Substitutions in a nanobody directed at an ArnR1-like winged helix protein

An aspartate on one of the target's helices is the most distinctive residue of this site, drawing hydrogen bonds from both backbone and side chains of the starting nanobody's CDR2 loop. The target is an ArnR1-like winged helix-turn-helix domain-containing protein from Sulfodiicoccus acidiphilus.

Target sequence: MRMLNKRELAIYLELRRKFGYLPFNIGDALSHMRPYFSPKVVLSVLRYLIKSGLVSEIDNFTFKLNDLEDYLFIDVVYPYLLRKASLRRRSQR

Starting nanobody: QVQLQESGGGLVQAGGSLRLSCAASGSGFNIIYMGWYRQAPGKQRELLASISFSGRIIYADSVKDRFTISRDNAKNTVYLQINSLKPEDTAVYYCNSGVVTDGGNRGVYWGQGTQVTVSS

A model of the two together, with the target as the first chain:
Amino acid sequence: MRMLNKRELAIYLELRRKFGYLPFNIGDALSHMRPYFSPKVVLSVLRYLIKSGLVSEIDNFTFKLNDLEDYLFIDVVYPYLLRKASLRRRSQR
Amino acid sequence: QVQLQESGGGLVQAGGSLRLSCAASGSGFNIIYMGWYRQAPGKQRELLASISFSGRIIYADSVKDRFTISRDNAKNTVYLQINSLKPEDTAVYYCNSGVVTDGGNRGVYWGQGTQVTVSS
């Protein structure tokens, strides 16, 4: 999985500022982001954020943000640290 | 696959309390969050509480004085203590969970629900 670009991060963090981690309706999200990005752009970014695990689709029109730090620990930090520990145990045997 | 099983619902008199449980079972997944929702007949499903991987807790304003979410990570189980129950709390209570599988896929799973009925 690639790192978030500036646009993706901005959309995630602005939605987090507006809605926190409470469920939100897609229409409300598109309306809130309208001064900055078209609905097409916001939808495209949301699809990627869902694929990456930073957004969960609760139902067809309702979403929630997941915690960015939790995502990083689950997907990046813990897999990396477990791999490093495994390699270290092997080299010390 | 992930299965969520709620328990602890039932009939209770107004002013009473219940403790709901939701256990996540299966293999090949990690929990991103677990949460509780409810749905009364003819109404939209509403969030009550959730707890994230790191322990961040969120409550809906309507219930934060009466409901408490907690978890037991060793059992992949989340609990909802519901106190001072009112007839308006009558609903089906659902557990949900956002997970990541060993294949890297992300998903949201729902339990089948447990009925809570509060009599006056």

All structures and outcomes here are computed predictions, untested by experiment. Numbering runs sequentially along each chain, without an antibody scheme. The aspartate is the target's Asp70, with Asp67 and Asp75 nearby. Each candidate is made from the current lead, initially the starting nanobody, and compared with it.

The first candidate changes tyrosine 33 to aspartate in CDR1 and arginine 56 to histidine in CDR2. Tyr33 rests against the target's Ser56, Lys64 and Asn66, while Arg56 lies on Tyr21 and forms a salt bridge with Asp67. The pair ranks worse. No reliable binding position emerges, and neither substitution can be blamed separately.

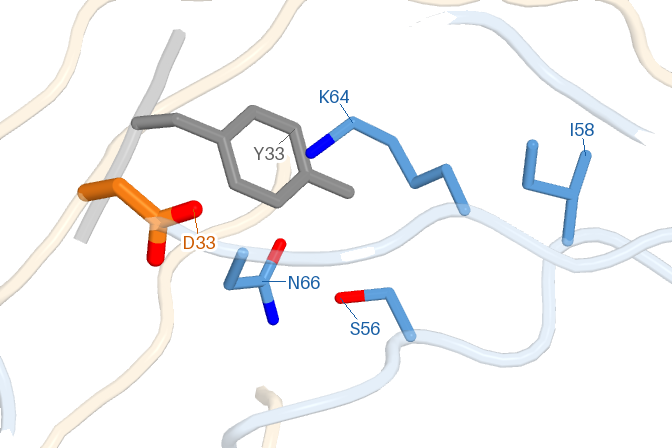
Tyrosine 33 to aspartate, with the old side chain gray, the new one orange, and the target's Ser56, Ile58, Lys64 and Asn66 blue. Dashes in these pictures mark polar contacts in a single prediction; only those that persist from model to model count as bonds in the text.

Changing only arginine 56 to isoleucine replaces the same partner of the target's Tyr21 and Asp67. This is predicted to impair binding. The complex becomes uncertain, plausibly because a hydrocarbon side chain cannot pair with the aspartate.

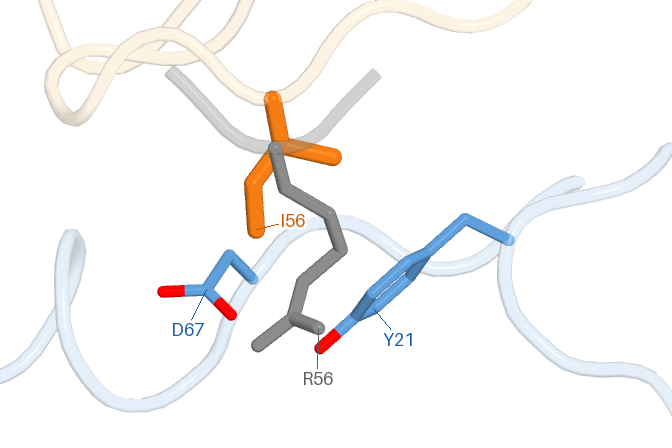
Arginine 56 to isoleucine, beside the target's Tyr21 and Asp67.

Another candidate combines isoleucine 32 to methionine in CDR1 with serine 50 to tyrosine in CDR2. Ile32 touches the target's Asn66, and Ser50 has no consistent partner. The combination comes out ahead in the prediction and becomes the current lead. Met32 lies against the target's Asp70, Tyr71 and Ile74, and Tyr50 meets Lys64 and hydrogen bonds to the Asp67 backbone. Nearby, the binder's Leu47 gains contact with Lys64, while some packing against the target's Ser56 is lost. Both new side chains probably profit from longer reach, but their contributions cannot be separated.

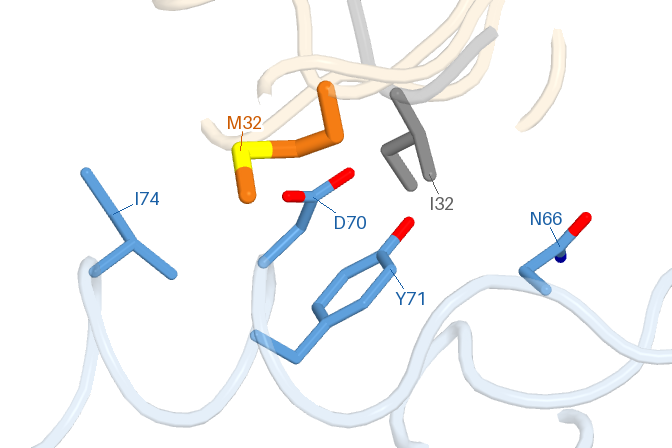
Isoleucine 32 to methionine, among the target's Asn66, Asp70, Tyr71 and Ile74.

Substituting arginine 56 to aspartate reverses the charge of the residue touching the target's Tyr21 and Asp67. The result is a far poorer predicted binder. It has no dependable placement, as might be expected when a salt bridge gives way to neighbouring negative charges.

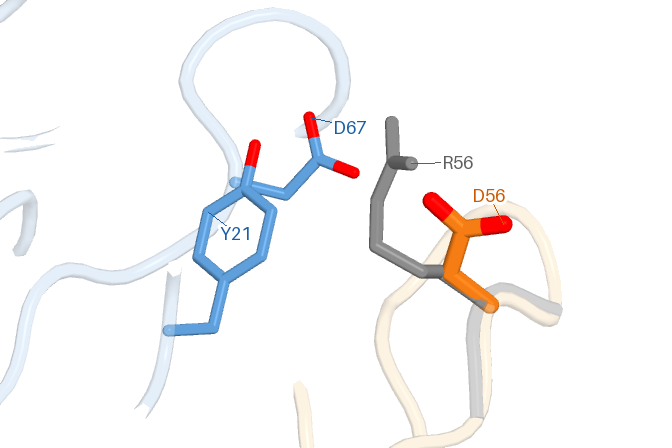
Arginine 56 to aspartate, overlaid on the earlier design's pose beside the target's Tyr21 and Asp67.

Also in CDR2, isoleucine 58 to lysine replaces a side chain that leans on the target's Tyr21. The candidate ranks far worse. Its interface is unresolved, which suggests that this aromatic patch suits a compact hydrophobic group better than a flexible, charged one.

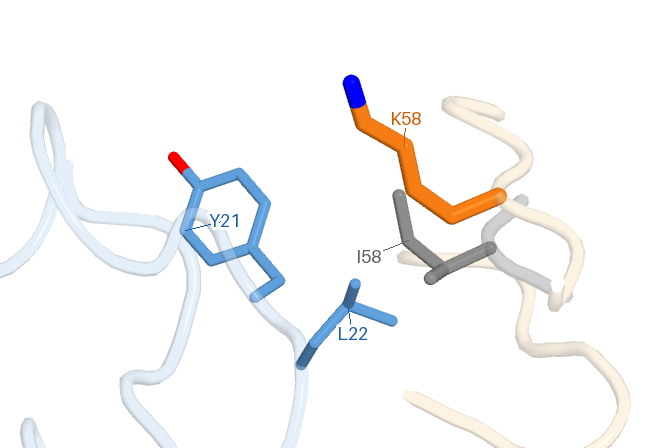
Isoleucine 58 to lysine, near the target's Tyr21 and Leu22.

Tyrosine 33 to asparagine comes together with arginine 106 to threonine in CDR3. In the current lead, Tyr33 hydrogen bonds to the target's Ser56 and touches Asn66, while Arg106 hydrogen bonds to the backbone of the target's Ser52 and pairs with Asp75. These substitutions are predicted to be strongly deleterious. No convincing complex forms. Shorter side chains may forfeit both aromatic packing and the salt bridge, though either loss could dominate.

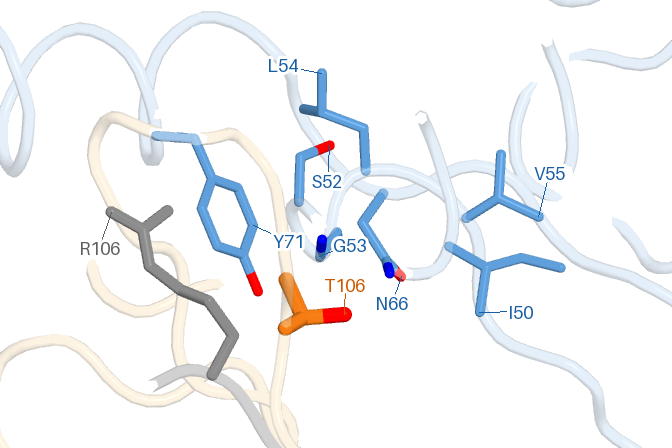
Arginine 106 to threonine, overlaid on the earlier design's pose near target residues including Ser52, Gly53 and Tyr71.

In CDR1, asparagine 30 to tyrosine enlarges a residue that contacts the target's Ile74. It comes out behind in the prediction. Tyr30 lies against the target's Tyr78 instead, the binder's Phe53 picks up Phe73 and Ile74, and its Leu47 leaves Lys64. These mixed changes do not clearly explain the result.

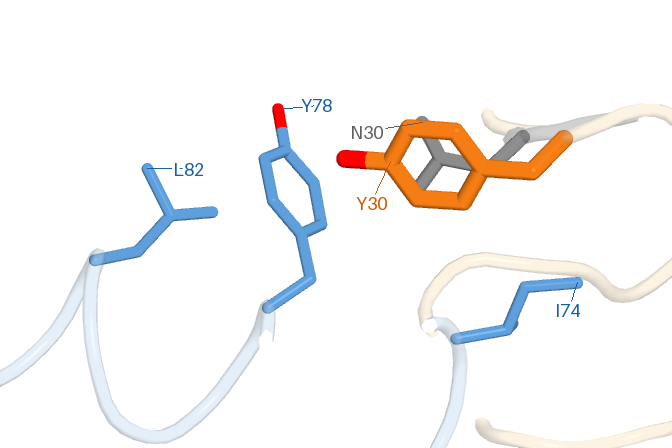
Asparagine 30 to tyrosine, with the target's Ile74, Tyr78 and Leu82.

Phenylalanine 53 to glycine removes a CDR2 ring that sits against the target's Asp70 and Tyr78, at a position whose backbone hydrogen bonds to Asp70. Binding is predicted to be greatly impaired. The nanobody cannot be placed with confidence. Glycine could in principle keep the backbone bond, so lost packing or a looser loop is the likelier cause.

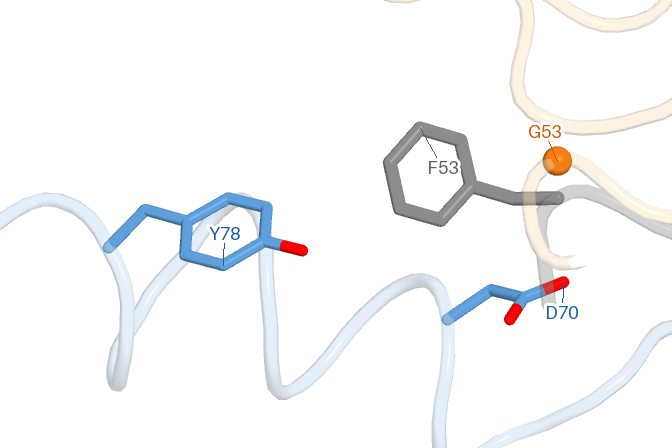
Phenylalanine 53 to glycine, overlaid on the earlier design's pose with the target's Asp70 and Tyr78.

The next candidate joins tyrosine 33 to aspartate with arginine 106 to serine. Tyr33 contacts the target's Ser56 and Asn66, and Arg106 its Ser52 and Asp75. This candidate falls far behind in the prediction. It finds no settled position, perhaps because adding an acid and removing a base both suit an acidic site poorly.

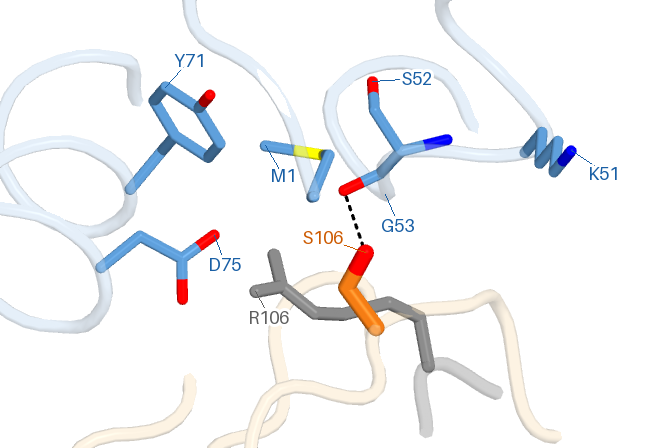
Arginine 106 to serine, near target residues including Ser52, Gly53, Tyr71 and Asp75.

Tyrosine 33 to serine and arginine 56 to lysine alter, respectively, the partner of the target's Ser56 and Asn66 and the partner of its Tyr21 and Asp67. Together they rank worse. Ser33 only grazes Asn66 and Asp70, and Lys56 forms salt bridges with Asp67 and Glu69 but leaves Tyr21. The binder's Ser54 shifts a hydrogen bond from Asp70 to Asp67. Keeping the positive charge apparently cannot make up for packing lost at one or both positions.

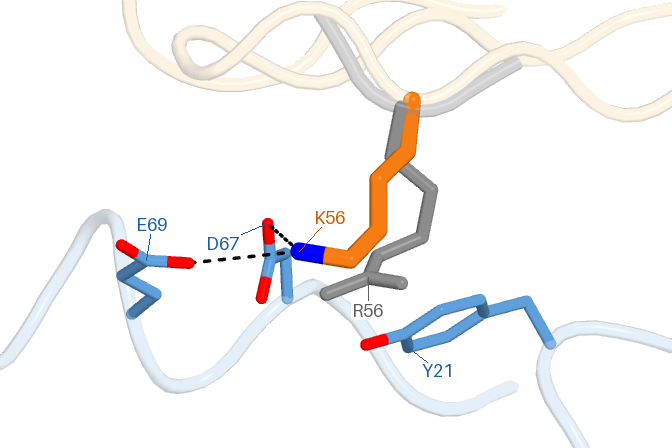
Arginine 56 to lysine, with the target's Tyr21, Asp67 and Glu69.

In CDR3, valine 108 to threonine alters a residue that just brushes the target's Ser56. The substitution is predicted to be beneficial and is carried into the current lead. Thr108 hydrogen bonds to that serine, although the binder's Leu47 loses contact with Lys64. The likely advantage is a hydroxyl facing a polar partner with almost no change in shape.

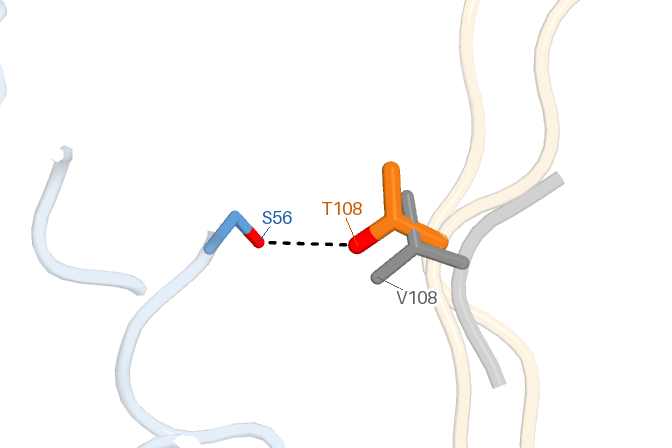
Valine 108 to threonine, beside the target's Ser56.

Tyrosine 33 to tryptophan is paired with phenylalanine 53 to leucine. Tyr33 still contacts the target's Ser56 and Asn66, and Phe53 holds Asp70 through packing and a backbone hydrogen bond. The candidate is a better predicted binder and becomes the current lead. Trp33 lies against the target's Asn66 and Tyr71, hydrogen bonds to Tyr71 and the Gly53 backbone, and bonds to Asp70 through its own backbone. Leu53 keeps the Asp70 contacts. In the binder's framework, Arg45 gains the target's Ile58 and Leu47 regains Lys64. The larger indole may fill this surface better, but neither substitution is tested alone.

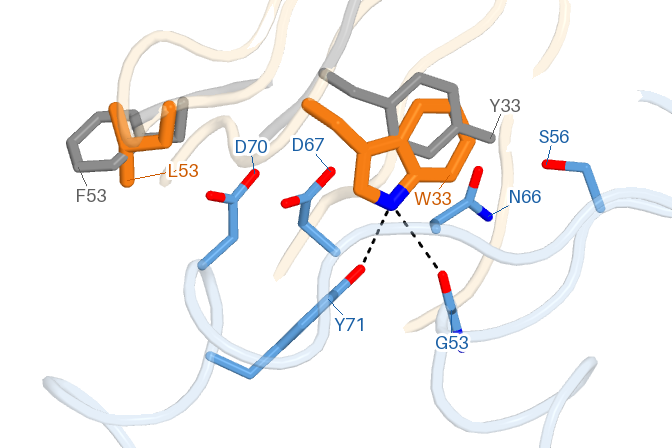
Tyrosine 33 to tryptophan and phenylalanine 53 to leucine, with target residues including Gly53, Asn66, Asp70 and Tyr71.

Tyrosine 50 to glutamate replaces a ring that covers the target's Lys64, Asn66 and Asp67 and hydrogen bonds to Asp67. The change is predicted to be neutral, and the current lead keeps Tyr50. Glu50 forms a salt bridge with Lys64, while the binder's Trp33 trades its Tyr71 and Asp70 contacts for new ones at Lys64 and Asn66. The charge pair may roughly repay the loss of the ring.

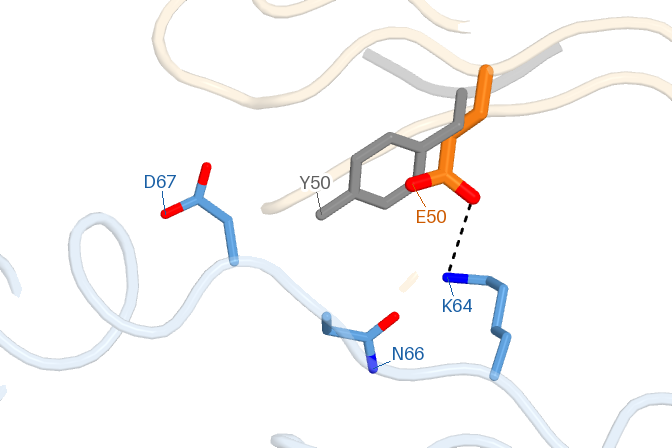
Tyrosine 50 to glutamate, with the target's Lys64, Asn66 and Asp67.

Arginine 56 to histidine now appears alone, again replacing the partner of the target's Tyr21 and Asp67. It yields a poorer predicted binder. His56 hydrogen bonds to Asp67 but lacks the salt bridge and the Tyr21 contact. A shorter, mostly neutral side chain seems unable to do both of arginine's jobs.

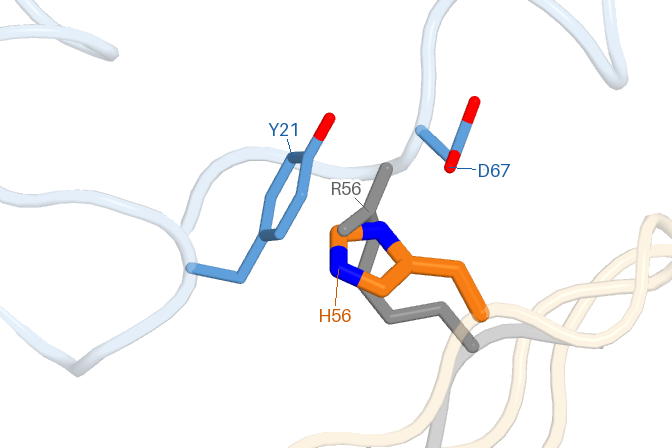
Arginine 56 to histidine, beside the target's Tyr21 and Asp67.

Tyrosine 50 to arginine puts a positive charge where the ring meets the target's Lys64, Asn66 and Asp67. This ranks far worse. No trustworthy arrangement is found. Since glutamate is tolerated here, repulsion from Lys64 is a reasonable explanation.

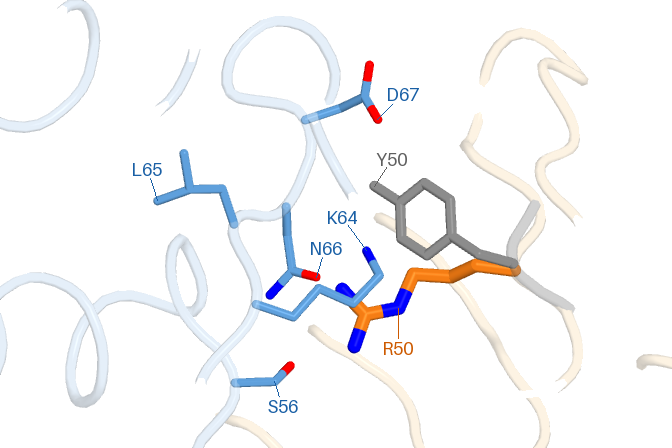
Tyrosine 50 to arginine, overlaid on the earlier design's pose near target residues including Lys64, Asn66 and Asp67.

Leucine 53 to lysine changes a residue that touches the target's Asp70 and bonds to it through the backbone. The substitution is predicted to be deleterious. Lys53 keeps those contacts without gaining a salt bridge, and the binder's Trp33 loses its hold on Tyr71 and Asp70. The neutral Glu50 candidate shares those losses, so they are an incomplete explanation, and an unpaired charge may add a cost.

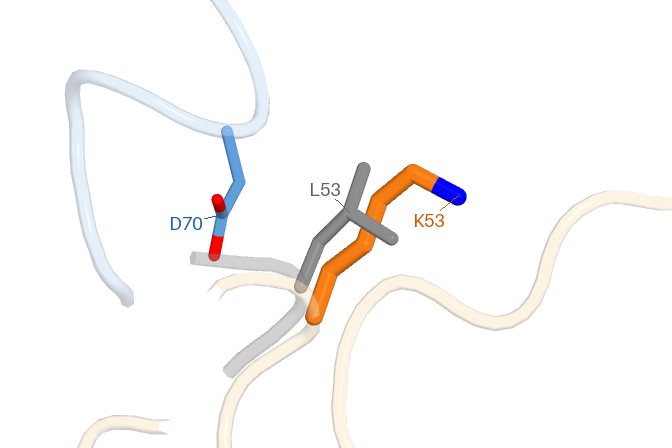
Leucine 53 to lysine, beside the target's Asp70.

The best design carries isoleucine 32 to methionine, tyrosine 33 to tryptophan, serine 50 to tyrosine, phenylalanine 53 to leucine and valine 108 to threonine. It ranks far better than the start, and its interface is predicted with confidence.

Final nanobody: QVQLQESGGGLVQAGGSLRLSCAASGSGFNIMWMGWYRQAPGKQRELLAYISLSGRIIYADSVKDRFTISRDNAKNTVYLQINSLKPEDTAVYYCNSGVVTDGGNRGTYWGQGTQVTVSS

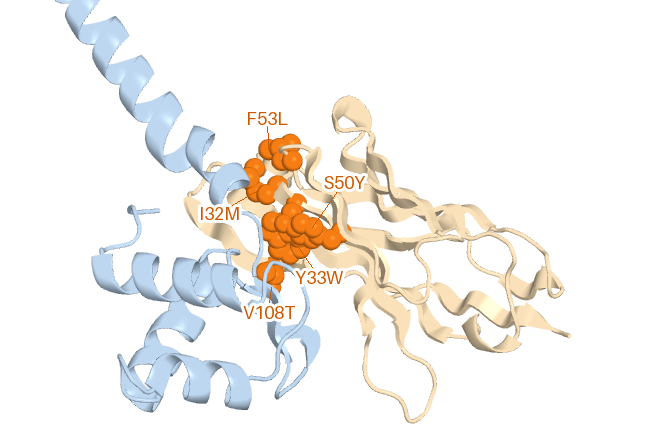
The whole final complex, with the target pale blue, the binder pale orange and side chains that differ from the start as orange spheres.

The predictions favor a binder that covers the target from Lys64 to Tyr71 with large, uncharged side chains. Met32, Trp33 and Tyr50 do this, although each arrives with a second substitution. Position 53 does best with a hydrophobic side chain, leucine or phenylalanine, while its backbone bonds to the target's Asp70. Threonine is preferred to valine at 108, beside the target's Ser56, although the final model shows packing there without the hydrogen bond.

Charge is favored where it has a specific partner. The binder's Arg56 pairs with Asp67 and shares the target's Tyr21 with the binder's Ile58, and every candidate replacing it ranks worse. Arg106 pairs with the target's Asp75 and looks worth keeping, though it is only ever changed alongside position 33. The predictions argue against an acid at 56, arginine at 50, lysine at 53 or 58, glycine at 53 and tyrosine at 30, and, on the weaker evidence of paired substitutions, against small polar residues at 33 and 106.